Side-Chain Edits in a Nanobody Against a Sporosarcina General Stress Protein

The starting design is a nanobody (VHH) of 114 residues, modelled with its framework, CDR1 and CDR2 against helices and neighbouring loops of a general stress protein from Sporosarcina newyorkensis.

Target sequence: MHEIFTTEQWEDLLDQSNEVPILLMKHSSTCPISLAAFDAFQRVETDLPKYYLIVQKSRPLSREIEGDLQIRHESPQLFLMKNGNVVWQATHYSIREPAITHAIQEHYA

Starting binder: QVQLQESGGGLVQAGGSLRLSCAASGSILPYARVGWYRQAPGKQREFVAISLPDRLLYAGSVKGRFTISRDNAKNTVYLQMNSLEPEDTAVYYCNVNLGVVEYWGQGTQVTVSA

This is the structural model for those sequences.
């Protein structure tokens, strides 16, 4: 999994989503709910690229992503993205290994 | 309810230019996410250019050659395409995203001959 910090990395990720679906998580590193979600995300086996940002470290980027996607910020929040768009998301307790695996199967195939 | 209609597509030689227009039936809010997408034969639809709230985003394959713009008074979105290449051949679609609702045009064909 790869951490992102900058607008340029976020824009490169959007461009990459034209070629292959990508996963991006907004993670709150001090929140038990977000720690559990991050662990579940890390355990999911997939060929898809996995990215994350840490909200406390990268608040300006987190706000920029909210505006760019027009999707209300949550943490933890996980996006599955294709072609510059979010095709699936989950927040809080909904970020679980079976849900992520199912979303990948539904939108990858 | 918004309807989108693209125009300006056609056949052009490599190195040429085209300007696509997308007329909306209704208001495009100043903060709406608007964009151009394209689909070539045998490929998935990809984004080409997106007007984000505070900046413009281009796919790497068109950066420097294409320019998205909008005229809110005319309720119209544009895509200026310069230095066209055969690989730009596709159906081009206009998109307006208002957060809770998304609209697509019917598409306009762009064909770039060698």
């Amino acid at each position: 999994m790869h951490e992102i910090f900058t607008t340029e990395q976020w824009e490169d990720l959007l461009d990459q989503s034209n070629e292959v679906p990508i996963l991006l998580m907004k993670h709150s590193s001090t929140c038990p709910i977000s720690l559990a979600a991050f662990d579940a995300f890390q355990r999911v086996e997939t060929d898809l690229p996995k990215y994350y940002l840490i909200v406390q470290k990268s608040r300006p980027l987190s706000r920029e992503i909210e505006g760019d996607l027009q999707i209300r910020h949550e943490s933890p929040q996980l996006f599955l993205m294709k072609n510059g768009n979010v095709v699936w998301q989950a927040t809080h307790y909904s970020i679980r290994e079976p849900a992520i695996t199912h979303a990948i199967q539904e939108h990858y195939a | 309810q918004v309807q989108l209609q693209e125009s300006g597509g056609g056949l052009v030689q490599a190195g040429g230019s085209l300007r696509l227009s997308c007329a909306a039936s209704g208001s495009i809010l100043p903060y709406a996410r608007v964009g151009w997408y394209r689909q070539a034969p045998g490929k998935q639809r990809e984004f080409v250019a997106i007007s984000l709230p505070d900046r413009l985003l281009y796919a790497g394959s068109v950066k420097g050659r294409f320019t998205i713009s909008r005229d809110n008074a005319k309720n119209t979105v544009y895509l200026q395409m310069n230095s066209l290449e055969p690989e730009d051949t596709a159906v081009y679609y206009c998109n307006v995203n208002l957060g809770v609702v998304e609209y697509w045009g019917q598409g306009t064909q762009v064909t770039v001959s060698a």

All structures and effects of edits are inferred from computation, not measured. Numbering is sequential along each chain and follows no antibody scheme.

The binder's framework lays Phe47 across target Leu14, Asp15, Asn18 and Gly84, and hydrogen-bonds through Tyr37 to target Asn85. In CDR1, Arg33 bonds to target Asn85 and the Gly84 backbone, while the Tyr31 backbone bonds to target Gln70. In CDR2, Leu52 rests on target Asp68, Leu57 lies against target Glu11 and Leu14, and Arg55 forms salt bridges with target Glu11, Glu64 and Asp68. Each variant is made from the best binder so far, called the incumbent, and compared with it.

1. Our calculations indicate that R55L strongly disfavors complex formation. In CDR2, arginine offers a positive charge to target Glu11, Glu64 and Asp68, and with leucine there the binder has no reliable placement. A short hydrocarbon chain probably leaves these clustered acids without a compensating charge.

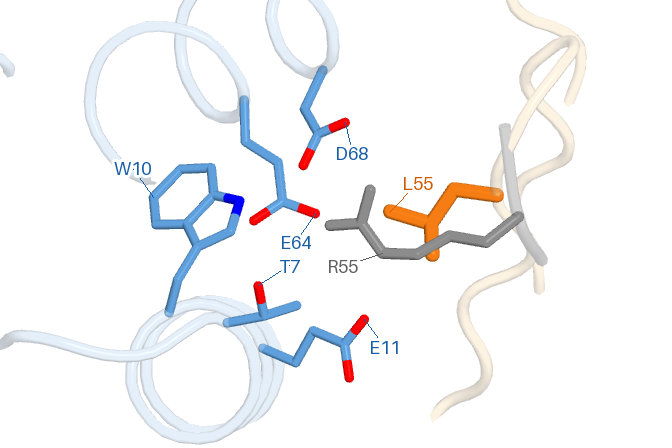
R55L laid onto the incumbent's pose near target Glu11, Glu64 and Asp68, with the old side chain gray, the new one orange and target residues blue. Each close-up shows one of several predicted models, with close polar atoms joined by dashes; the discussion ignores those that don't recur across predictions.

2. L52I+L98K+G99S, compared with the incumbent, is predicted to reduce affinity. The binder's Ile52 rests on target Asp68 as leucine does, but CDR3 positions 98 and 99 lose their faint contact with target Gln70. Binder Arg55 and Leu57 actually gain packing against target Asp68, so the contacts do not readily explain the decline.

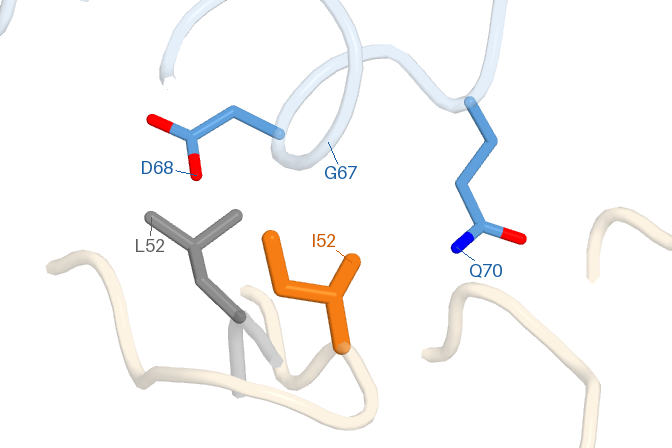
L52I beside target Gly67, Asp68 and Gln70.

3. The A32P+L52M+G99Q variant gains predicted affinity and becomes the incumbent, with all three edits carried forward. In CDR1, Pro32 packs against target Gln70, which alanine only grazes, and in CDR3, Gln99 hydrogen-bonds to that residue's backbone. Met52 keeps the contact with target Asp68. Elsewhere, binder Ile50, Pro53 and Arg55 gain packing against target Gly84, Gln70 and Glu11, respectively. Binder Asp54 no longer sits close to the like charge of target Asp68, though binder Tyr31 loses its backbone bond. A closer fit around target Gln70 may explain the gain, but no single edit can be credited.

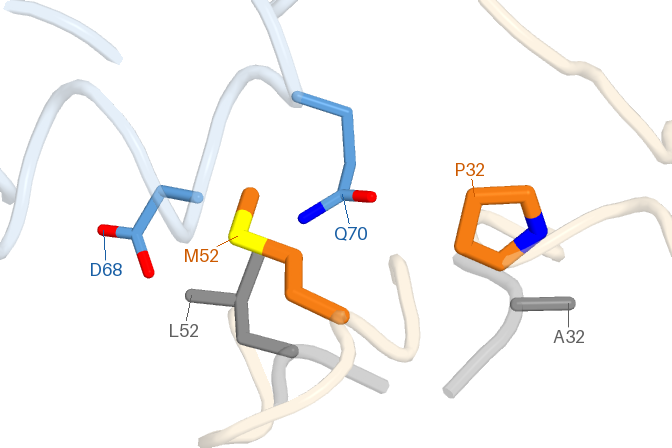
L52M and A32P with target Asp68 and Gln70.

4. When it comes to R33K+L57D+A59I, predicted binding gets much worse, and no convincing complex emerges. The incumbent's Arg33 bonds to target Asn85 and the backbones of Asp68 and Gly84, a spread that lysine may struggle to span. Binder Asp57 would also bring a negative charge toward target Glu11, while Ile59 adds bulk where alanine just brushes target Asp15 and Asn18. Any of these could contribute.

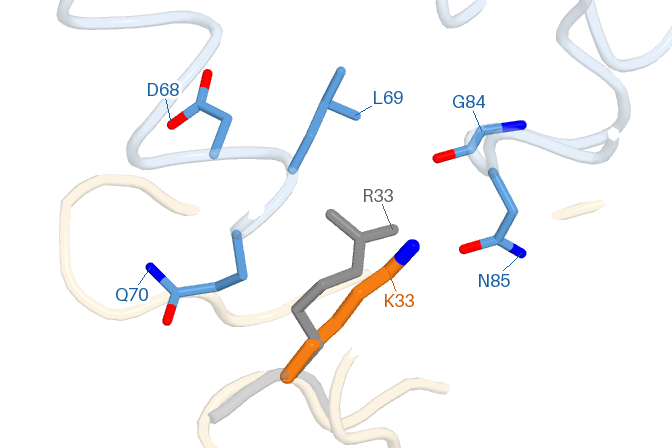
R33K laid onto the incumbent's pose near target Asp68, Gln70, Gly84 and Asn85.

5. The calculations indicate that P53D weighs heavily against complex formation. The CDR2 proline rests against target Gln70, whereas aspartate finds no lasting partner. Binder Ile50 also loses its packing against target Gly84, and Arg55 trades packing against target Glu11 and Asp68 for Thr7. Proline's ring may hold the loop in a useful shape, and an added acid probably suits this acidic surface poorly.

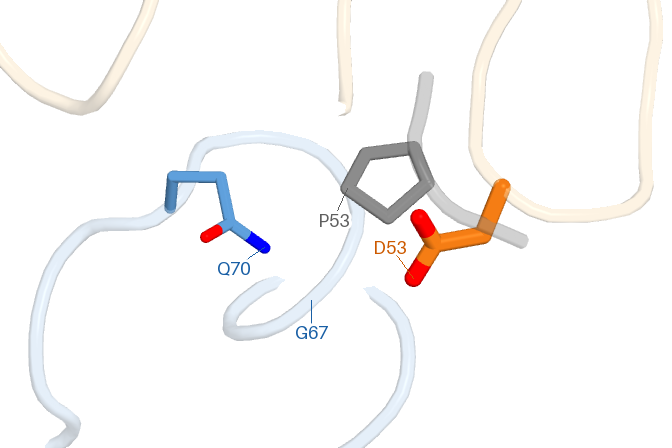
P53D beside target Gly67 and Gln70.

6. P32L+R33F+R55Y is predicted to reduce affinity sharply relative to the incumbent, leaving the binder's position uncertain. Phenylalanine cannot reproduce the side-chain hydrogen bonds of binder Arg33, tyrosine cannot form the salt bridges of binder Arg55, and leucine replaces the proline lying on target Gln70. Aromatic bulk seems a poor exchange for these polar contacts, although the effects are not separated here.

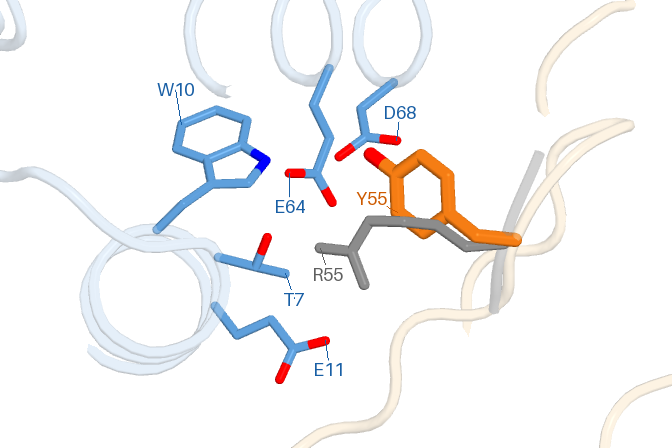
R55Y laid onto the incumbent's pose near target Glu11, Glu64 and Asp68.

7. The P32V+R55I+L57I variant loses much of its predicted affinity and has no well-defined binding arrangement. All three new side chains branch close to the backbone, which may alter the fit of position 32 against target Gln70 and of position 57 against target Glu11 and Leu14. Given variant 1, removing the charge at binder position 55 could be enough to explain the loss.

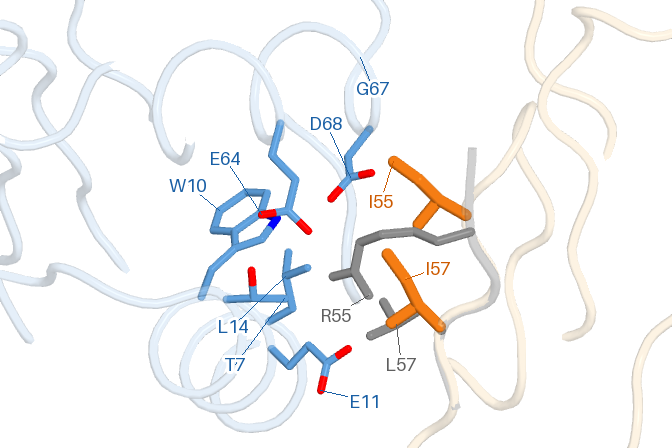
R55I and L57I laid onto the incumbent's pose near target Glu11, Leu14, Glu64 and Asp68.

8. With P32A+R33Y+I50T, modelled binding gets far worse, and the binder cannot be placed with confidence. Ala32 and Thr50 offer less nonpolar surface where the incumbent meets target Gln70 and Gly84. Tyr33 has a hydroxyl, but this is unlikely to replace the several hydrogen-bond donors of arginine's guanidinium group.

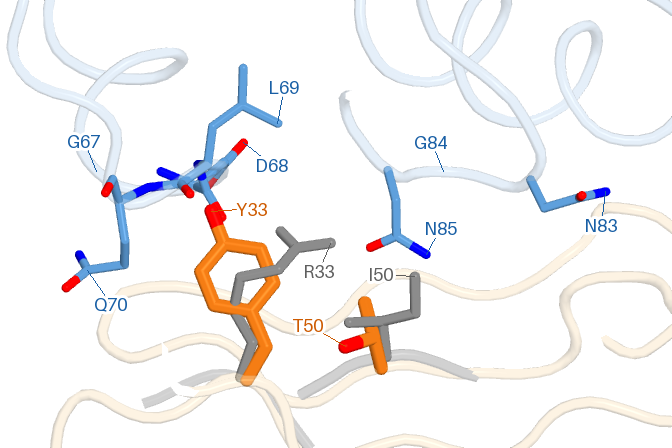
R33Y and I50T laid onto the incumbent's pose near target Asp68, Gln70, Gly84 and Asn85.

9. Our calculations indicate that P53S+L57N+N97V greatly disfavors association, yielding no dependable model of the complex. Small polar residues replace the CDR2 side chains that cover target Gln70, Glu11 and Leu14. Losing that packing is a plausible cause, but a role for the CDR3 edit cannot be excluded, even though Asn97 only skims target Asn85.

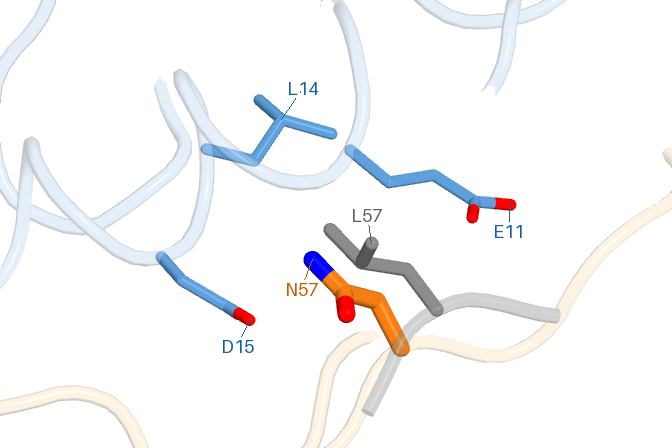
L57N beside target Glu11, Leu14 and Asp15.

10. P32I+R33Y+L57N, set against the incumbent, is expected to reduce affinity greatly. Again the binder finds no clear seat. The edits remove the proline and arginine that engage the target around Gln70, along with the leucine that meets target Leu14, so the CDR1 and CDR2 contacts probably weaken together.

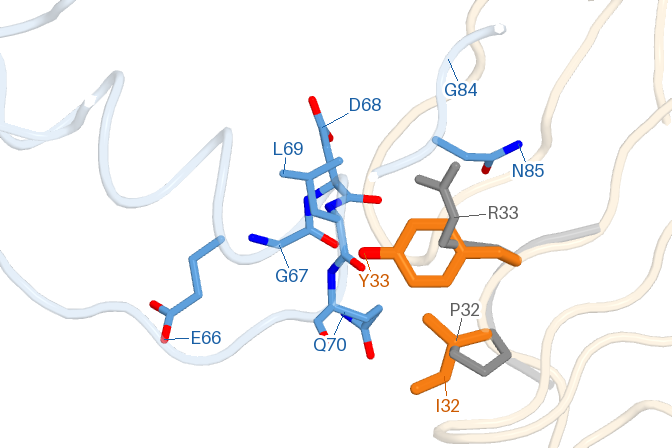
R33Y and P32I laid onto the incumbent's pose near target Asp68, Gln70, Gly84 and Asn85.

11. The L57F variant loses predicted affinity. Phenylalanine keeps leucine's contacts with target Glu11 and Leu14, and binder Tyr37, Gln99 and Val100 gain packing against target Asn83, Ile71 and Val86, respectively. However, binder Arg55 no longer packs against target Asp68. The larger ring may disturb the seating of CDR2 by more than the added contacts repay.

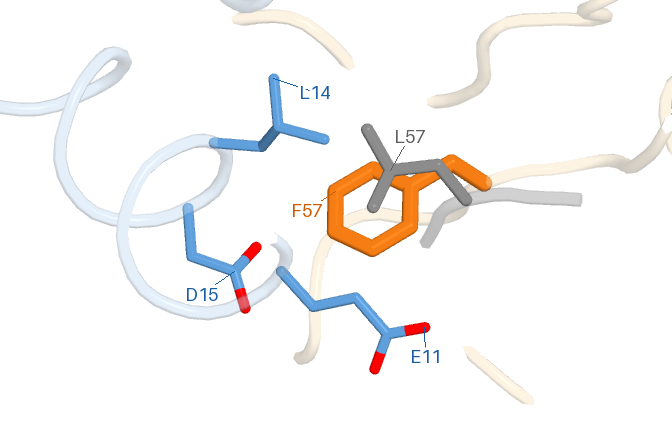
L57F beside target Glu11, Leu14 and Asp15.

12. As for R55H+L57M+N97S, computed binding gets much worse. The binder's His55 touches and hydrogen-bonds to target Asp68, but the salt bridges to target Glu11, Glu64 and Asp68 are gone. Met57 keeps leucine's partners and adds target Asp15, while Ser97 loses a marginal contact with target Asn85. Histidine, shorter than arginine and mostly uncharged at neutral pH, is the likeliest main cause.

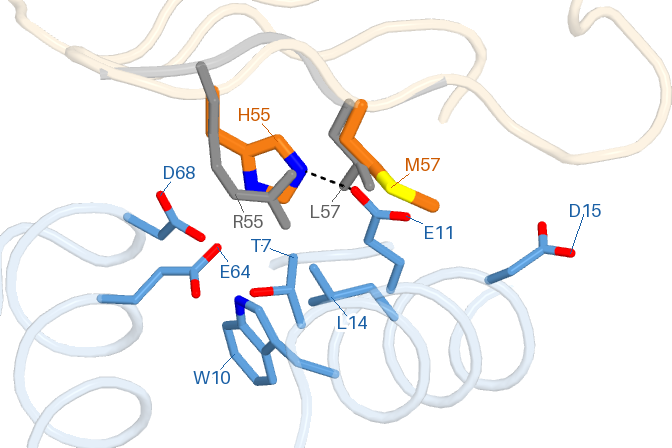
R55H and L57M with target Glu11, Leu14, Asp15, Glu64 and Asp68.

13. By our calculations, R33L+P53E+L57K strongly disfavors complex formation, and no trustworthy arrangement results. Leucine removes the side-chain hydrogen bonds at binder position 33, glutamate replaces the proline against target Gln70, and lysine brings a charge beside target Leu14. Binder Lys57 might in principle pair with target Glu11, but any such benefit fails to rescue this combination.

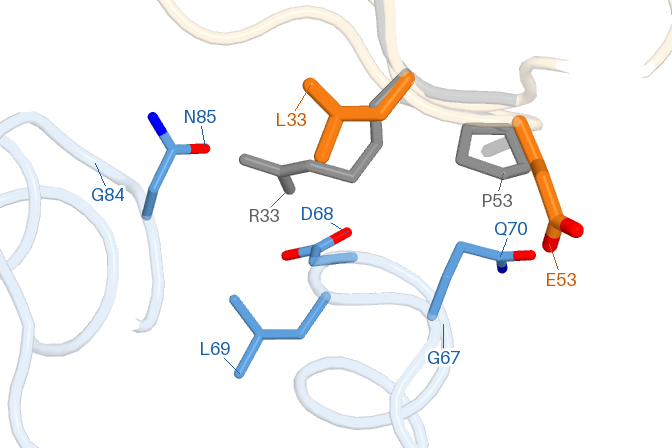
R33L and P53E laid onto the incumbent's pose near target Asp68, Gln70, Gly84 and Asn85.

14. R55L, now made in the present incumbent, is again predicted to reduce affinity severely. Leucine cannot form arginine's salt bridges to target Glu11, Glu64 and Asp68, and the binder's placement becomes unreliable. The contacts acquired in variant 3 apparently cannot make up for the missing charge.

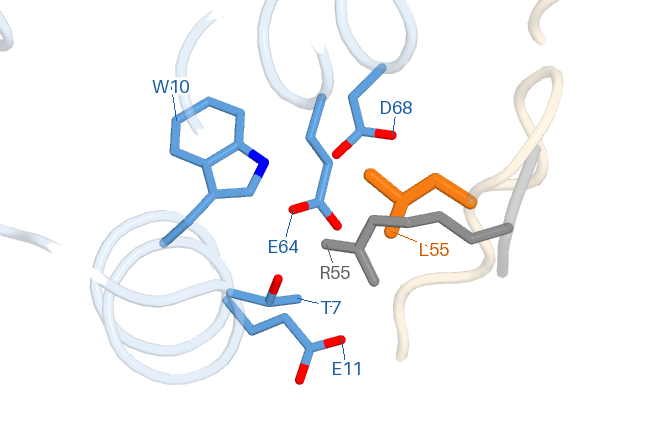
R55L laid onto the incumbent's pose among target Thr7, Trp10, Glu11, Glu64 and Asp68.

15. The I28L+R33K+M52L variant suffers a large loss of predicted affinity. The binder's Lys33 keeps the bonds to target Gly84 and Asn85, but lacks arginine's bond to the Asp68 backbone and its packing against Gln70. Leu52 still meets target Asp68, and position 28 has no stable contact before or after. Binder Ile50, Arg55 and Leu57 also lose some packing. Lysine's failure to bridge the two target segments is a reasonable explanation, though the edit is not isolated.

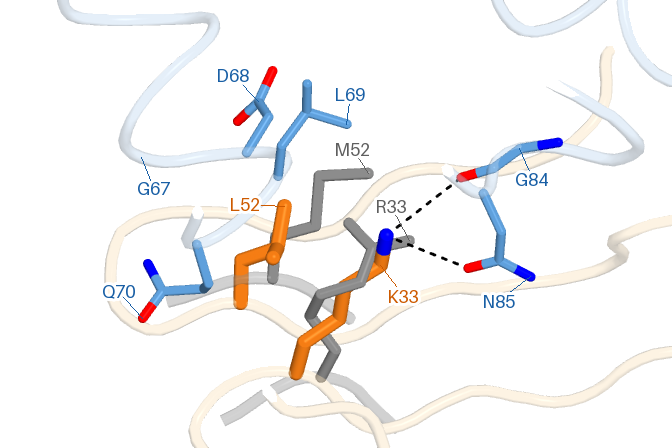
R33K and M52L with target Asp68, Gln70, Gly84 and Asn85.

16. When it comes to R33Q, predicted binding gets far worse, with no settled position for the binder. This single edit shows that binder Arg33 matters in its own right. Glutamine can donate hydrogen bonds, but it is neutral and probably too short to link the target's Asp68 backbone with Gly84 and Asn85.

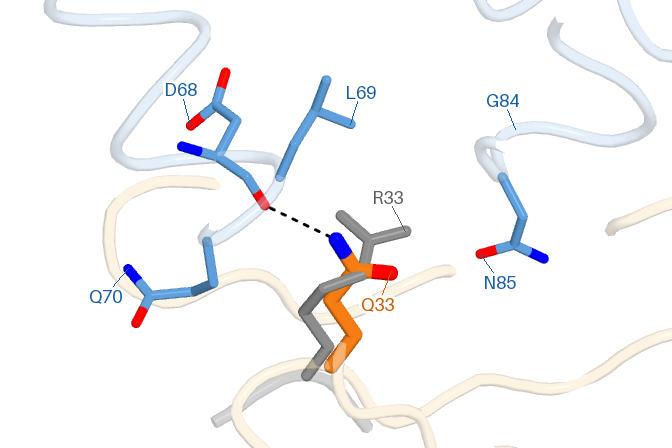
R33Q beside target Asp68, Leu69, Gln70, Gly84 and Asn85.

17. Our calculations indicate that R55K favors complex formation, and the edit is carried forward in a new incumbent. Lysine preserves the salt bridges to target Glu11, Glu64 and Asp68, while its packing shifts from Glu11 and Asp68 to Glu64 and Asp68. The site therefore appears to need a positive charge on a long side chain. Lysine's compact amino group may fit better among the acids, although the contacts alone do not establish why it wins.

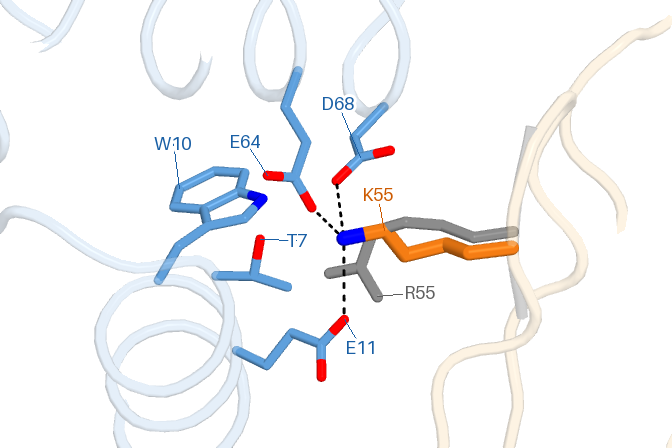
R55K among target Thr7, Trp10, Glu11, Glu64 and Asp68.

18. L57M, compared with the new incumbent, is predicted to reduce affinity. Methionine still lies against target Glu11 and Leu14, but binder Lys55 loses its packing against target Glu64, and Gln99 loses its bond to the target's Gln70 backbone. As with phenylalanine, keeping the local partners is not enough, which suggests that leucine's shape helps seat the wider interface.

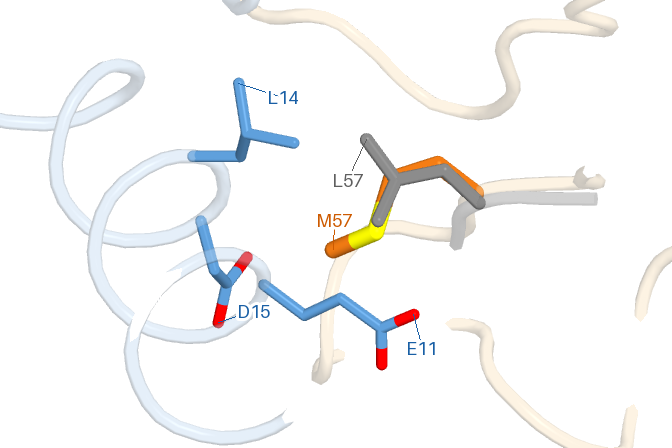
L57M beside target Glu11, Leu14 and Asp15.

19. The R33E variant loses a great deal of predicted affinity and gives no credible complex. The incumbent's Arg33 lies along target Leu69 and Gln70 while bonding to Asn85 and the backbones of Asp68 and Gly84. A carboxylate cannot donate those hydrogen bonds and is probably repelled by the backbone oxygens and nearby acid.

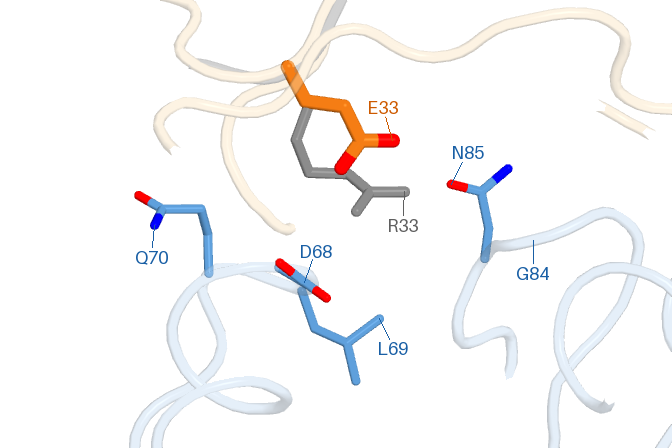
R33E laid onto the incumbent's pose near target Asp68, Leu69, Gln70, Gly84 and Asn85.

The best design overall is variant 17, which carries A32P+L52M+R55K+G99Q. It is predicted to bind far better than the starting design, and its interface is modelled with confidence.

Final binder: QVQLQESGGGLVQAGGSLRLSCAASGSILPYPRVGWYRQAPGKQREFVAISMPDKLLYAGSVKGRFTISRDNAKNTVYLQMNSLEPEDTAVYYCNVNLQVVEYWGQGTQVTVSA

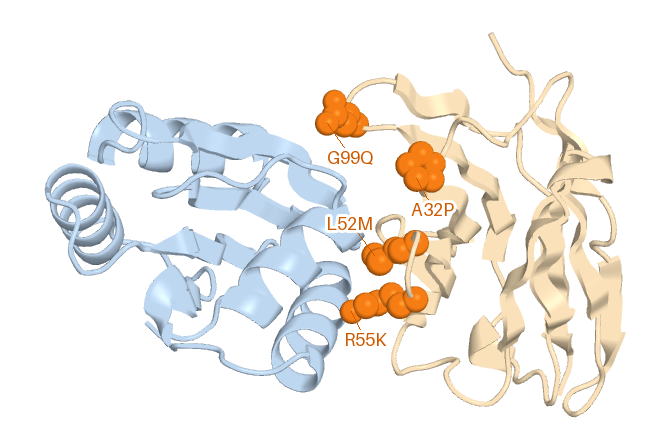
The whole final complex, with the target pale blue, the binder pale orange and the side chains that differ from the start as orange spheres.

The predictions favor a binder with two positive side chains doing different jobs. Position 33 calls for arginine, whose broad hydrogen-bonding group links the target's Asp68 backbone to Gly84 and Asn85. Position 55 calls for lysine, or less favorably arginine, to meet target Glu11, Glu64 and Asp68. Around these, the binder does best with leucine at 57 against target Glu11 and Leu14, and proline at 53 against target Gln70. Binder Pro32, Met52 and Gln99 are favored as a set around target Asp68 and Gln70. The framework contacts, including those of Tyr37 and Phe47, persist but are untested by edits. The changes to avoid, on these predictions, are replacing Arg33, removing the charge at 55, putting an acid at 53, and exchanging Leu57 even for another hydrophobic residue such as methionine or phenylalanine.